Substitutions in a minibinder against a Kitasatospora SsgA family regulator

The binder covered a patch of strands and adjoining loops on its target, an SsgA family sporulation/cell division regulator from Kitasatospora. The strands offered mostly hydrophobic side chains, while the loops added histidine, methionine and acidic residues. The binder was a helical miniprotein of 86 residues. Every structure and binding outcome described here was computed, and none was measured.

Target sequence: MTPEDPSGVPPQRSGAATCALRLELRAVILPGLSVPVAARLRYVRAEPYAVYLDTHVDMHAPITWVFARELLATGLHQWAGLGDVSVHPGTDGEADTVYICLGYEDEGVVLRAPAHEVRDFLRQTECLVPLGLEGEHLDLDALARRLLGPSSPDPGTPDPGTPGP

Starting binder sequence: MATIEEKKKVVELLQDFKENHPNLFDDPDSEENKEELKELVAKIAGILSGLSEEAKRYFKEFEDTNSVEALIATLVELVKDAKKSR

Modelled complex:
């Protein structure tokens, strides 16, 4: 989804080492008022601690969040938070519900997801990398390359442009 | 950024729409519900003194494509804009 390398050779599809789930979320606007959001959860074996959540996936520039897989796994059962992301199950009156809260309190978005779909996604990720065994699948060389993305220095720029007619 | 008064007006407008249009978000693709959603978006945008670039971009996409998803994305961004203080 987010290639930062314009080198012209597309990365090999990591489809053999990825899984994804398309799902409909609800963005909570007010208590009792939510709107549907087309979304997708993604997991890549090479980044075993993280999950990707894309929202508004049918638009030109979907919004992507990245957060710890363990937040999602723990959040199905009880409140879990790290930084500006938290996950928690619905209340007793909300069967099959998990909340994903992105951003701080009143400045963020609260997304509601069907718990069974999140659970199915996590089960698929565990087929790739079991929870607790992430360290055995982390590719440190690939991670270092992604963190050290090149930024070619340009030689001096030409003179500033002349005002147009 | 929304003032406290603008935030209050947006909340009151959303509560009013919830009460008067209880099925608006159950089937937003219908032409009737899409028109009501468009009106809601326009009213919120008229209350706020400043709109984020994201809200403007998604509304432009709605204008270009007539996509209900783009209209929904606009609404979500406007609500985020209203939640921000100042």
């Amino acid at each position: 989804m987010t290639p930062e390398d314009p080198s012209g050779v597309p990365p090999q599809r990591s489809g053999a080492a990825t899984c994804a789930l398309r799902l409909e979320l609800r963005a909570v606007i007010l208590p009792g008022l939510s709107v549907p959001v087309a979304a997708r959860l993604r997991y890549v074996r090479a980044e075993p601690y993280a999950v990707y959540l894309d929202t508004h996936v049918d638009m030109h520039a979907p919004i992507t969040w990245v957060f710890a897989r363990e937040l999602l796994a723990t959040g199905l059962h009880q409140w879990a938070g790290l930084g500006d992301v938290s996950v928690h199950p619905g209340t007793d009156g909300e069967a099959d519900t998990v909340y994903i809260c992105l951003g701080y309190e009143d400045e963020g978005v609260v997304l509601r997801a069907p718990a069974h779909e999140v659970r199915d996604f996590l089960r698929q990720t565990e087929c790739l990398v079991p929870l607790g065994l992430e360290g055995e699948h982390l590719d440190l060389d690939a991670l270092a390359r992604r963190l050290l993305g090149p930024s070619s220095p340009d030689p001096g720029t030409p003179d500033p442009g002349t005002p147009g007619p | 950024m929304a003032t406290i008064e603008e935030k209050k007006k947006v909340v009151e407008l959303l509560q009013d729409f919830k009460e008067n249009h209880p099925n608006l978000f159950d089937d937003p693709d219908s032409e009737e519900n899409k028109e009501e959603l468009k009106e809601l978006v326009a009213k919120i945008a008229g209350i706020l003194s400043g709109l984020s670039e994201e809200a403007k971009r998604y509304f432009k996409e709605f204008e270009d494509t007539n996509s209900v998803e783009a209209l929904i994305a606009t609404l979500v961004e406007l609500v985020k804009d209203a939640k921000k203080s100042r």

A script chose the substitutions. Each trial was built on the best design so far, called the incumbent, and compared with it. All substitutions were in the binder, and residues of the target are identified as such.

Trial 1. F25→Y in helix 2 and V79→A in helix 5 were together strongly disfavored by the calculation. F25 had rested against target L33 and V35, with a backbone hydrogen bond to target R26, and V79 had covered target I29. The variant could not be placed reliably on the target. Adding a hydroxyl at one hydrophobic contact or trimming the other might have been responsible, but the two were not separated. The starting design remained the incumbent.

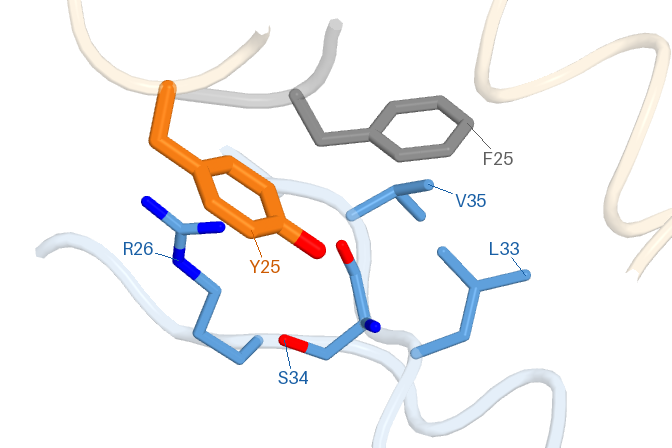
F25→Y, with the variant laid onto the earlier pose, showing the old side chain in gray, the new one in orange and target R26, L33, S34 and V35 in blue. The close-ups each come from a single predicted structure, whose polar contacts are dashed; the text goes by what most predictions agree on, which may be fewer bonds.

Trial 2. E61→D in helix 4, paired with A73→K in helix 5, came out far behind in the prediction. E61 had lain along target M59 and H60, hydrogen bonding to the latter, and A73 had sat against target H56 and M59. No dependable binding mode emerged. Aspartate has less reach than glutamate and lysine needs much more room than alanine, so either could have disturbed the fit to this loop. Neither was kept.

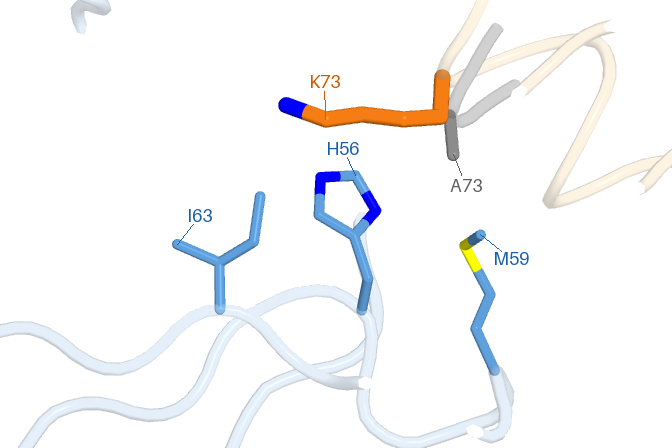
A73→K beside target H56, M59 and I63.

Trial 3. With Y58→I in helix 4, predicted affinity decreased sharply. The tyrosine had spanned target M59 and I63, and without it the binder's position became uncertain. A shorter, branched side chain probably could not cover the same surface as the ring, despite being hydrophobic. Y58 stayed.

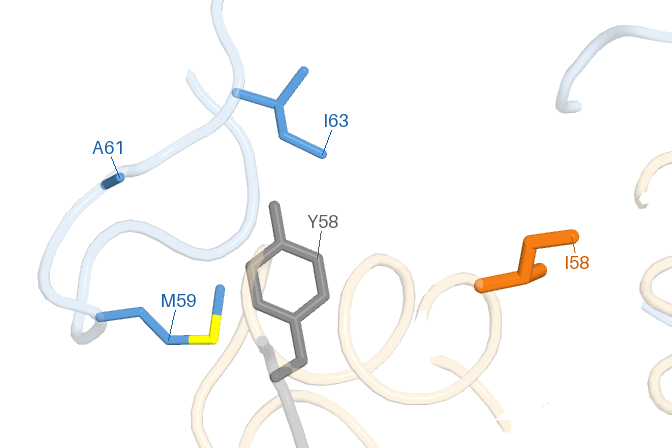
Y58→I, superimposed on the earlier pose, with target M59, A61 and I63.

Trial 4. L14→W in helix 1 was predicted to be highly deleterious. Leucine had made an aliphatic contact with target I29 and L30, whereas the tryptophan variant gave no trustworthy complex. The rigid indole may have been too bulky for the space between binder helix and target strand. The substitution was dropped.

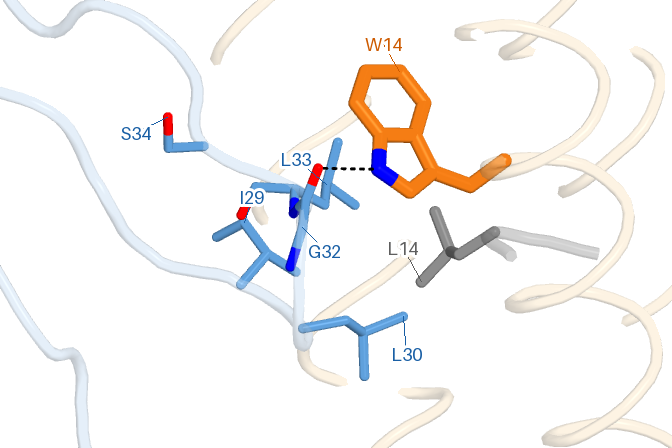
L14→W near target I29, L30, G32, L33 and S34.

Trial 5. The calculation strongly disfavored A73→R. Alanine's methyl group had fitted against target H56 and M59, but with arginine there the binder found no well-defined placement. A long, charged residue at 73 was thus enough by itself to spoil the prediction, which suggested crowding and made lysine a plausible contributor in trial 2. The incumbent was unchanged.

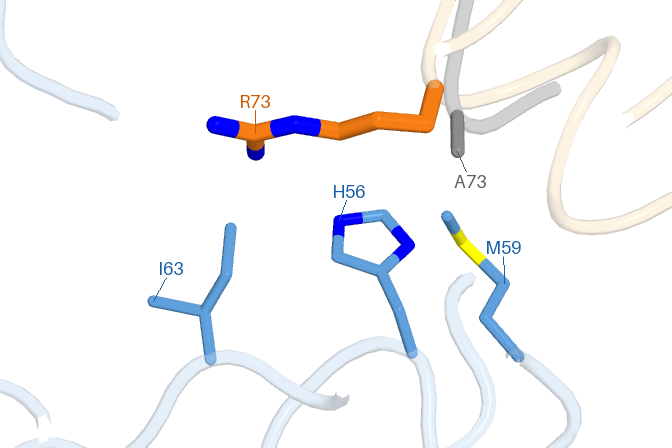
A73→R with target H56, M59 and I63.

Trial 6. With K83→A in helix 5, predicted affinity increased greatly. Lysine had leaned on target D106, while alanine lay against target E107. Elsewhere, binder Q15 met target L30, binder E54 met target I63 and binder R57 met target A61, although A73 lost its contact with target M59. These scattered changes suggested that removing the lysine let the whole binder settle differently, which may have mattered more than alanine's own contact. The variant became the incumbent.

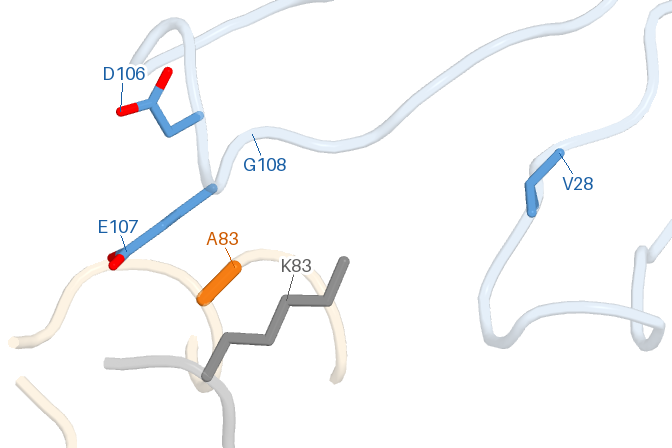
K83→A near target V28, D106, E107 and G108.

Trial 7. E77→Y in helix 5 came out behind in the prediction. In the incumbent, E77 hydrogen bonded to target H56 and contacted target I63. Tyrosine touched both residues but lost the hydrogen bond, and binder V76 gained a contact with target V109. The polar bond to histidine was apparently worth more than the added nonpolar contact. E77 was retained.

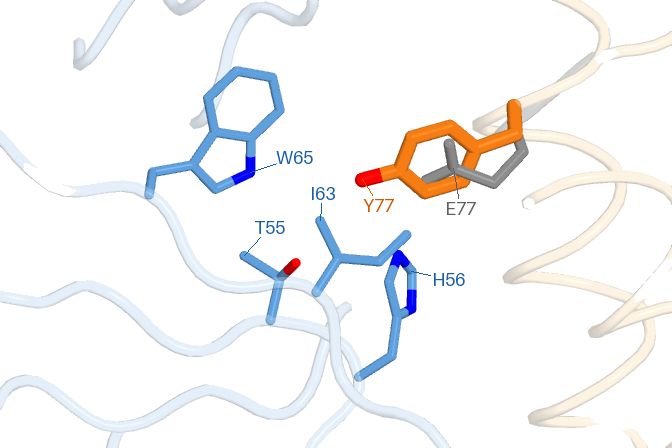
E77→Y among target T55, H56, I63 and W65.

Trial 8. E69→D in helix 5 and S85→T in the C-terminal loop were jointly predicted to be neutral. E69, which had hydrogen bonded to target H56 at the start, by now only grazed target M59. Aspartate put its negative charge near target D58, a potentially repulsive pairing that brought no evident net cost. Serine and threonine at 85 both made only marginal contact with target E107. Neither substitution was carried forward.

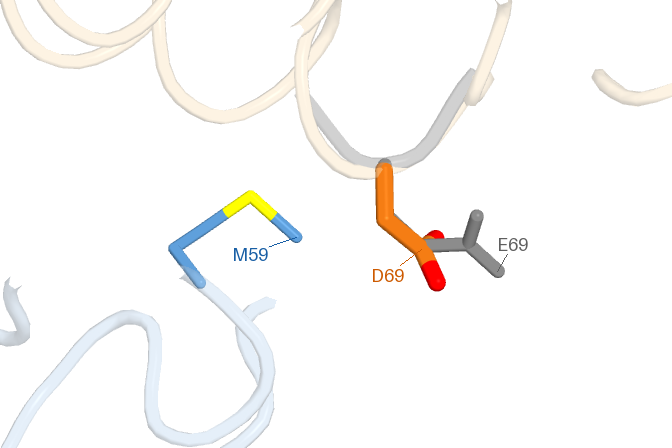
E69→D next to target M59.

Trial 9. E69→R was favored by the calculation. In place of glutamate's glancing contact with target M59, arginine formed salt bridges with target E24 and D58 and lay against target P36. Binder A73 also regained target M59, and binder S85 hydrogen bonded to target E107. A long, positive side chain probably suited this acidic patch in a way that neither glutamate nor aspartate could. This design took over as the incumbent.

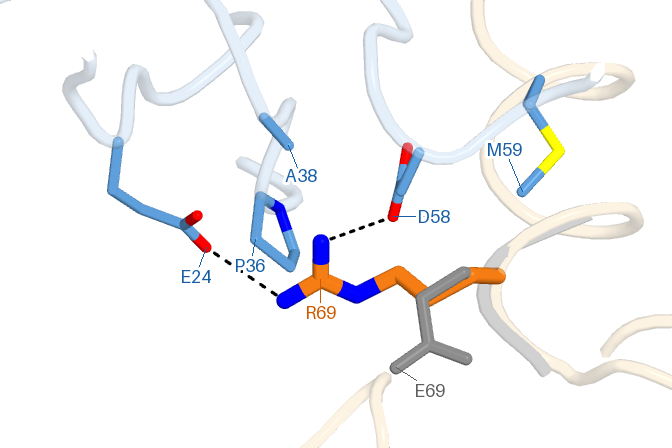
E69→R with target E24, P36, A38, D58 and M59.

Trial 10. Predicted affinity decreased with K84→G in the C-terminal loop. Both lysine and glycine merely brushed target E107, but the neighboring binder residue S85 lost its hydrogen bond to that glutamate. Glycine allows the backbone more freedom and may have loosened the end of the chain. K84 was kept.

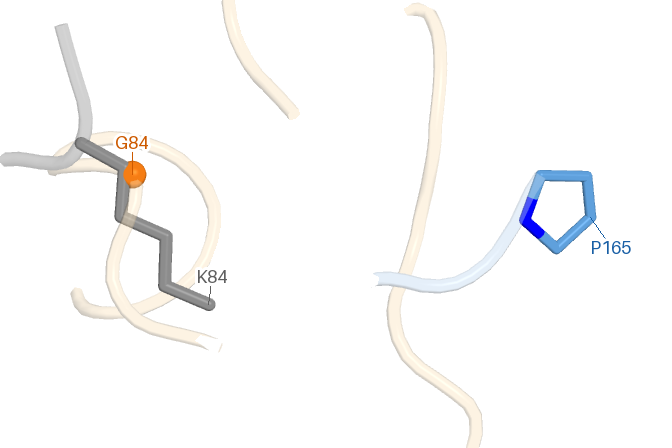
K84→G shown with target P165.

Trial 11. Y58→F in helix 4 combined with A70→I in helix 5 was predicted to be severely deleterious. In the incumbent, Y58 contacted target H56, M59, A61 and I63 and hydrogen bonded to the backbone of target A61, while A70 sat against target M59. The variant's placement was too uncertain to read new contacts. Phenylalanine lacks the hydroxyl for that bond, and isoleucine could have crowded the methionine, but the loss could not be assigned to either alone. Both were discarded.

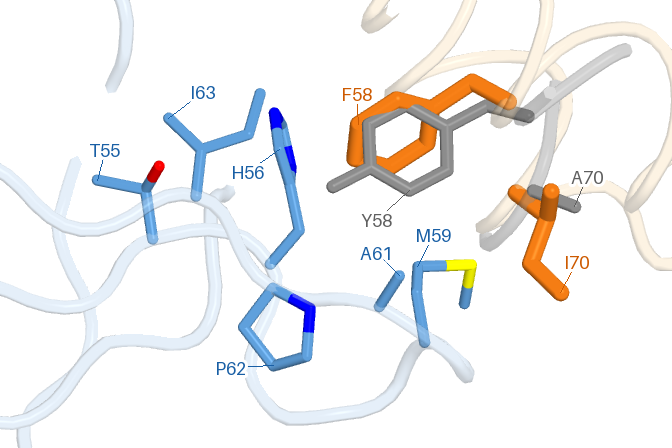
Y58→F and A70→I, overlaid on the earlier pose, with target H56, M59, A61 and I63.

Trial 12. K80→A and A83→R, both in helix 5, came out ahead in the prediction. K80 had stretched across target W65 and V109, whereas A80 sat against target G108. R83 kept the contact with target E107 and added hydrogen bonds to the backbone of target V28, I29 and G108. Binder Y58 lost some packing against target A61. Arginine's broad guanidinium group can bridge separate backbone carbonyls, which might explain why it suited a position where lysine had not. The smaller residue at 80 may have made room for it, so the gain belonged to the pair. Both entered the incumbent.

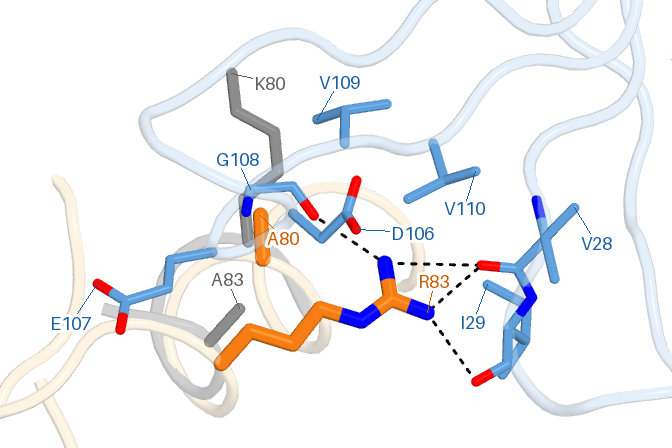
K80→A and A83→R near target V28, I29, E107, G108 and V109.

Trial 13. A73→E caused a large decrease in predicted affinity. Glutamate preserved alanine's contacts with target H56 and M59 and even added a hydrogen bond to the histidine. However, binder R69 lost its salt bridge to target E24, and both R69 and binder I72 came away from target P36. As with lysine and arginine, size seemed the likeliest problem, since variants of either charge had fared badly. A73 stayed in place.

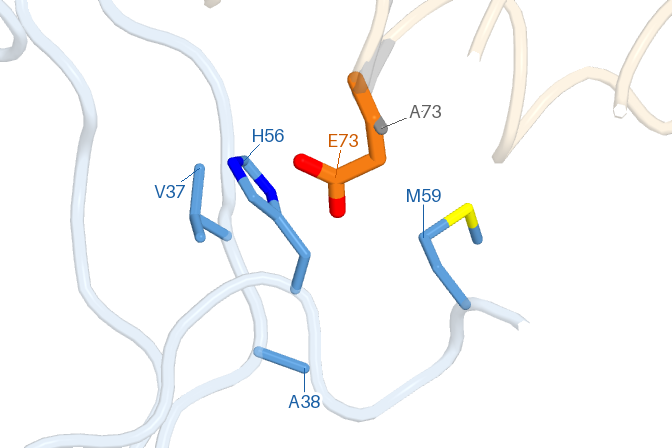
A73→E beside target V37, A38, H56 and M59.

Trial 14. F25→Q left predicted affinity about the same. Phenylalanine had covered target L33 and V35. Glutamine kept the first contact, gave up the second and hydrogen bonded to both the backbone and the side chain of target S34. The new polar bonds seemed to offset the lost hydrophobic contact, so an aromatic ring was not essential here. The incumbent kept F25.

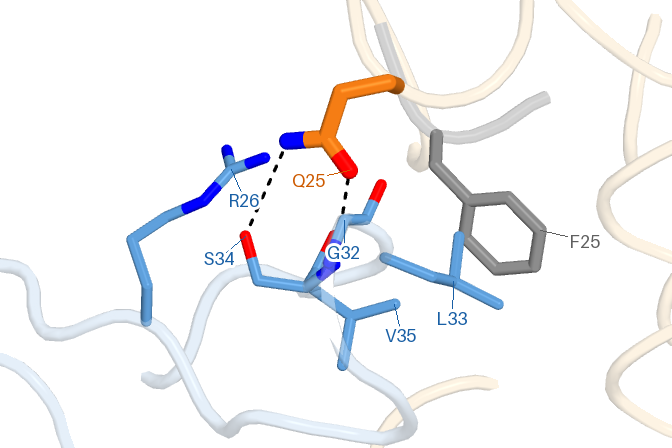
F25→Q with target R26, G32, L33, S34 and V35.

Trial 15. R83→L was disfavored by the calculation. Leucine still touched target E107, but its side chain could not replace arginine's hydrogen bonds to the backbone of target V28, I29 and G108. Binder A80 also lost contact with target G108. This supported the inference that R83 contributed through its polar tip and not through bulk alone. Arginine was retained.

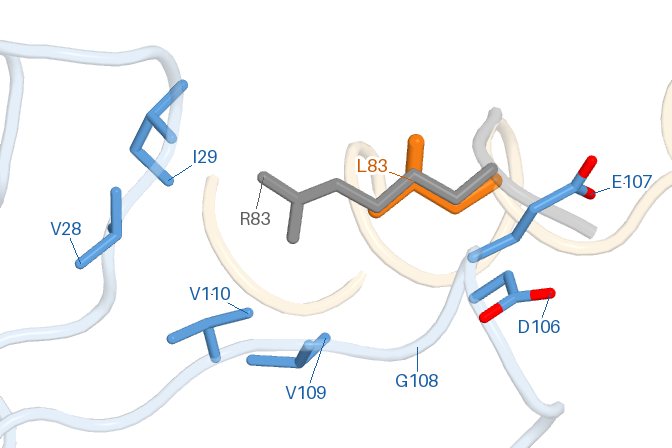
R83→L near target V28, I29, E107 and G108.

Trial 16. P28→A, in a binder loop, came out level with the incumbent in the prediction. Proline had nestled against target P36, while alanine only skimmed target V35 and P36. The adjacent binder residue D29 picked up a contact with target P36, perhaps making up the difference. The substitution was not adopted.

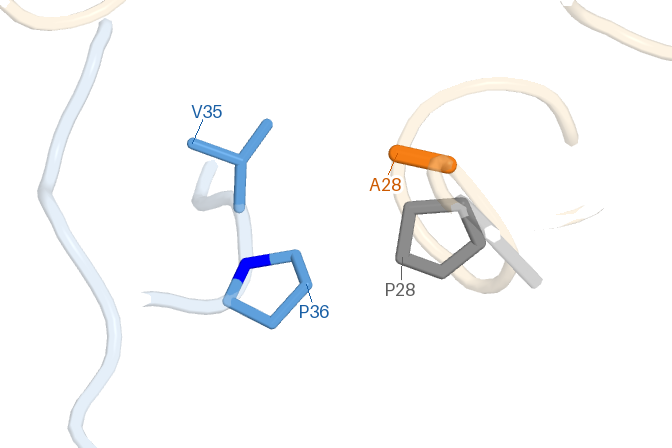
P28→A beside target V35 and P36.

Trial 17. Q15→V in helix 1 was predicted to be neutral. Glutamine had rested on target L30, which the shorter valine scarcely reached. That contact probably contributed little, and a more hydrophobic side chain offered no advantage at this distance. The incumbent stood.

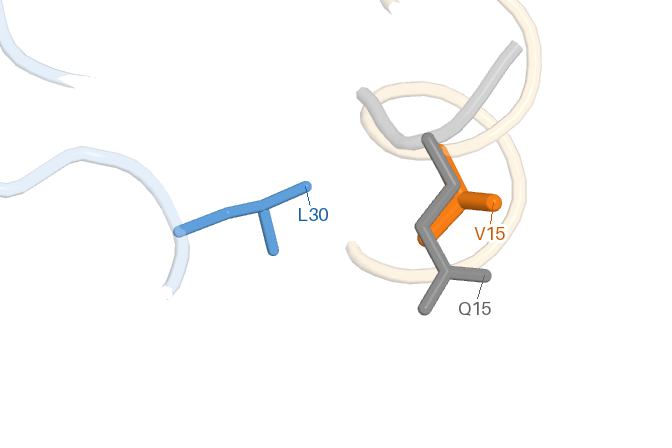
Q15→V next to target L30.

The best design overall was the one from trial 12, which differed from the start by E69→R, K80→A and K83→R. It came out far ahead of the starting design in the prediction, and its interface was modelled with confidence.

Final binder sequence: MATIEEKKKVVELLQDFKENHPNLFDDPDSEENKEELKELVAKIAGILSGLSEEAKRYFKEFEDTNSVRALIATLVELVADARKSR

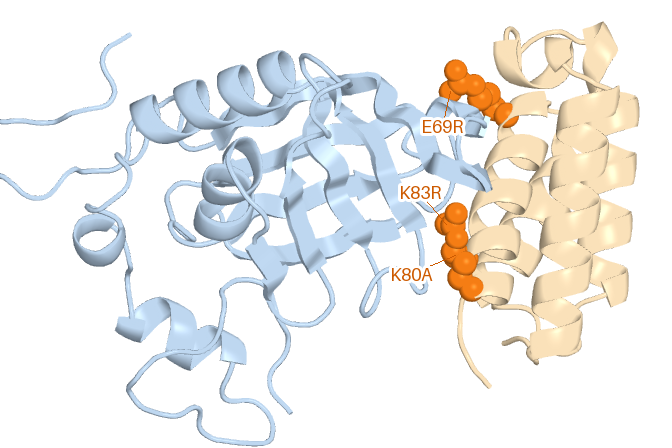
The whole final complex, with the target in pale blue, the binder in pale orange and the side chains changed by E69→R, K80→A and K83→R as orange spheres.

The predictions favored a binder that laid helix 5 closely across the target with an arginine near each end. R69 paired with acidic target E24 and D58, where an acidic binder residue did less well. R83, accompanied by a small A80, bonded to the backbone of target V28, I29 and G108, and leucine was an inferior replacement. Between the arginines, the calculation preferred alanine at 73, against target H56 and M59, and a hydrogen-bonding glutamate over tyrosine at 77.

On the flanks, the predictions favored tyrosine at 58, over target M59 and I63, and leucine rather than tryptophan at 14, against target I29 and L30. Binder E61, A70 and V79 also lay in the interface, but they were changed only in pairs, so their individual requirements remained open. Binder positions 25, 28 and 15 were more tolerant, accepting glutamine, alanine and valine, respectively, with little predicted change.

The changes to avoid, by these predictions, were larger charged residues at 73, loss of the tyrosine at 58, great bulk at 14 and glycine at 84. An added local hydrogen bond was no advantage when it came with the loss of neighboring contacts along helix 5.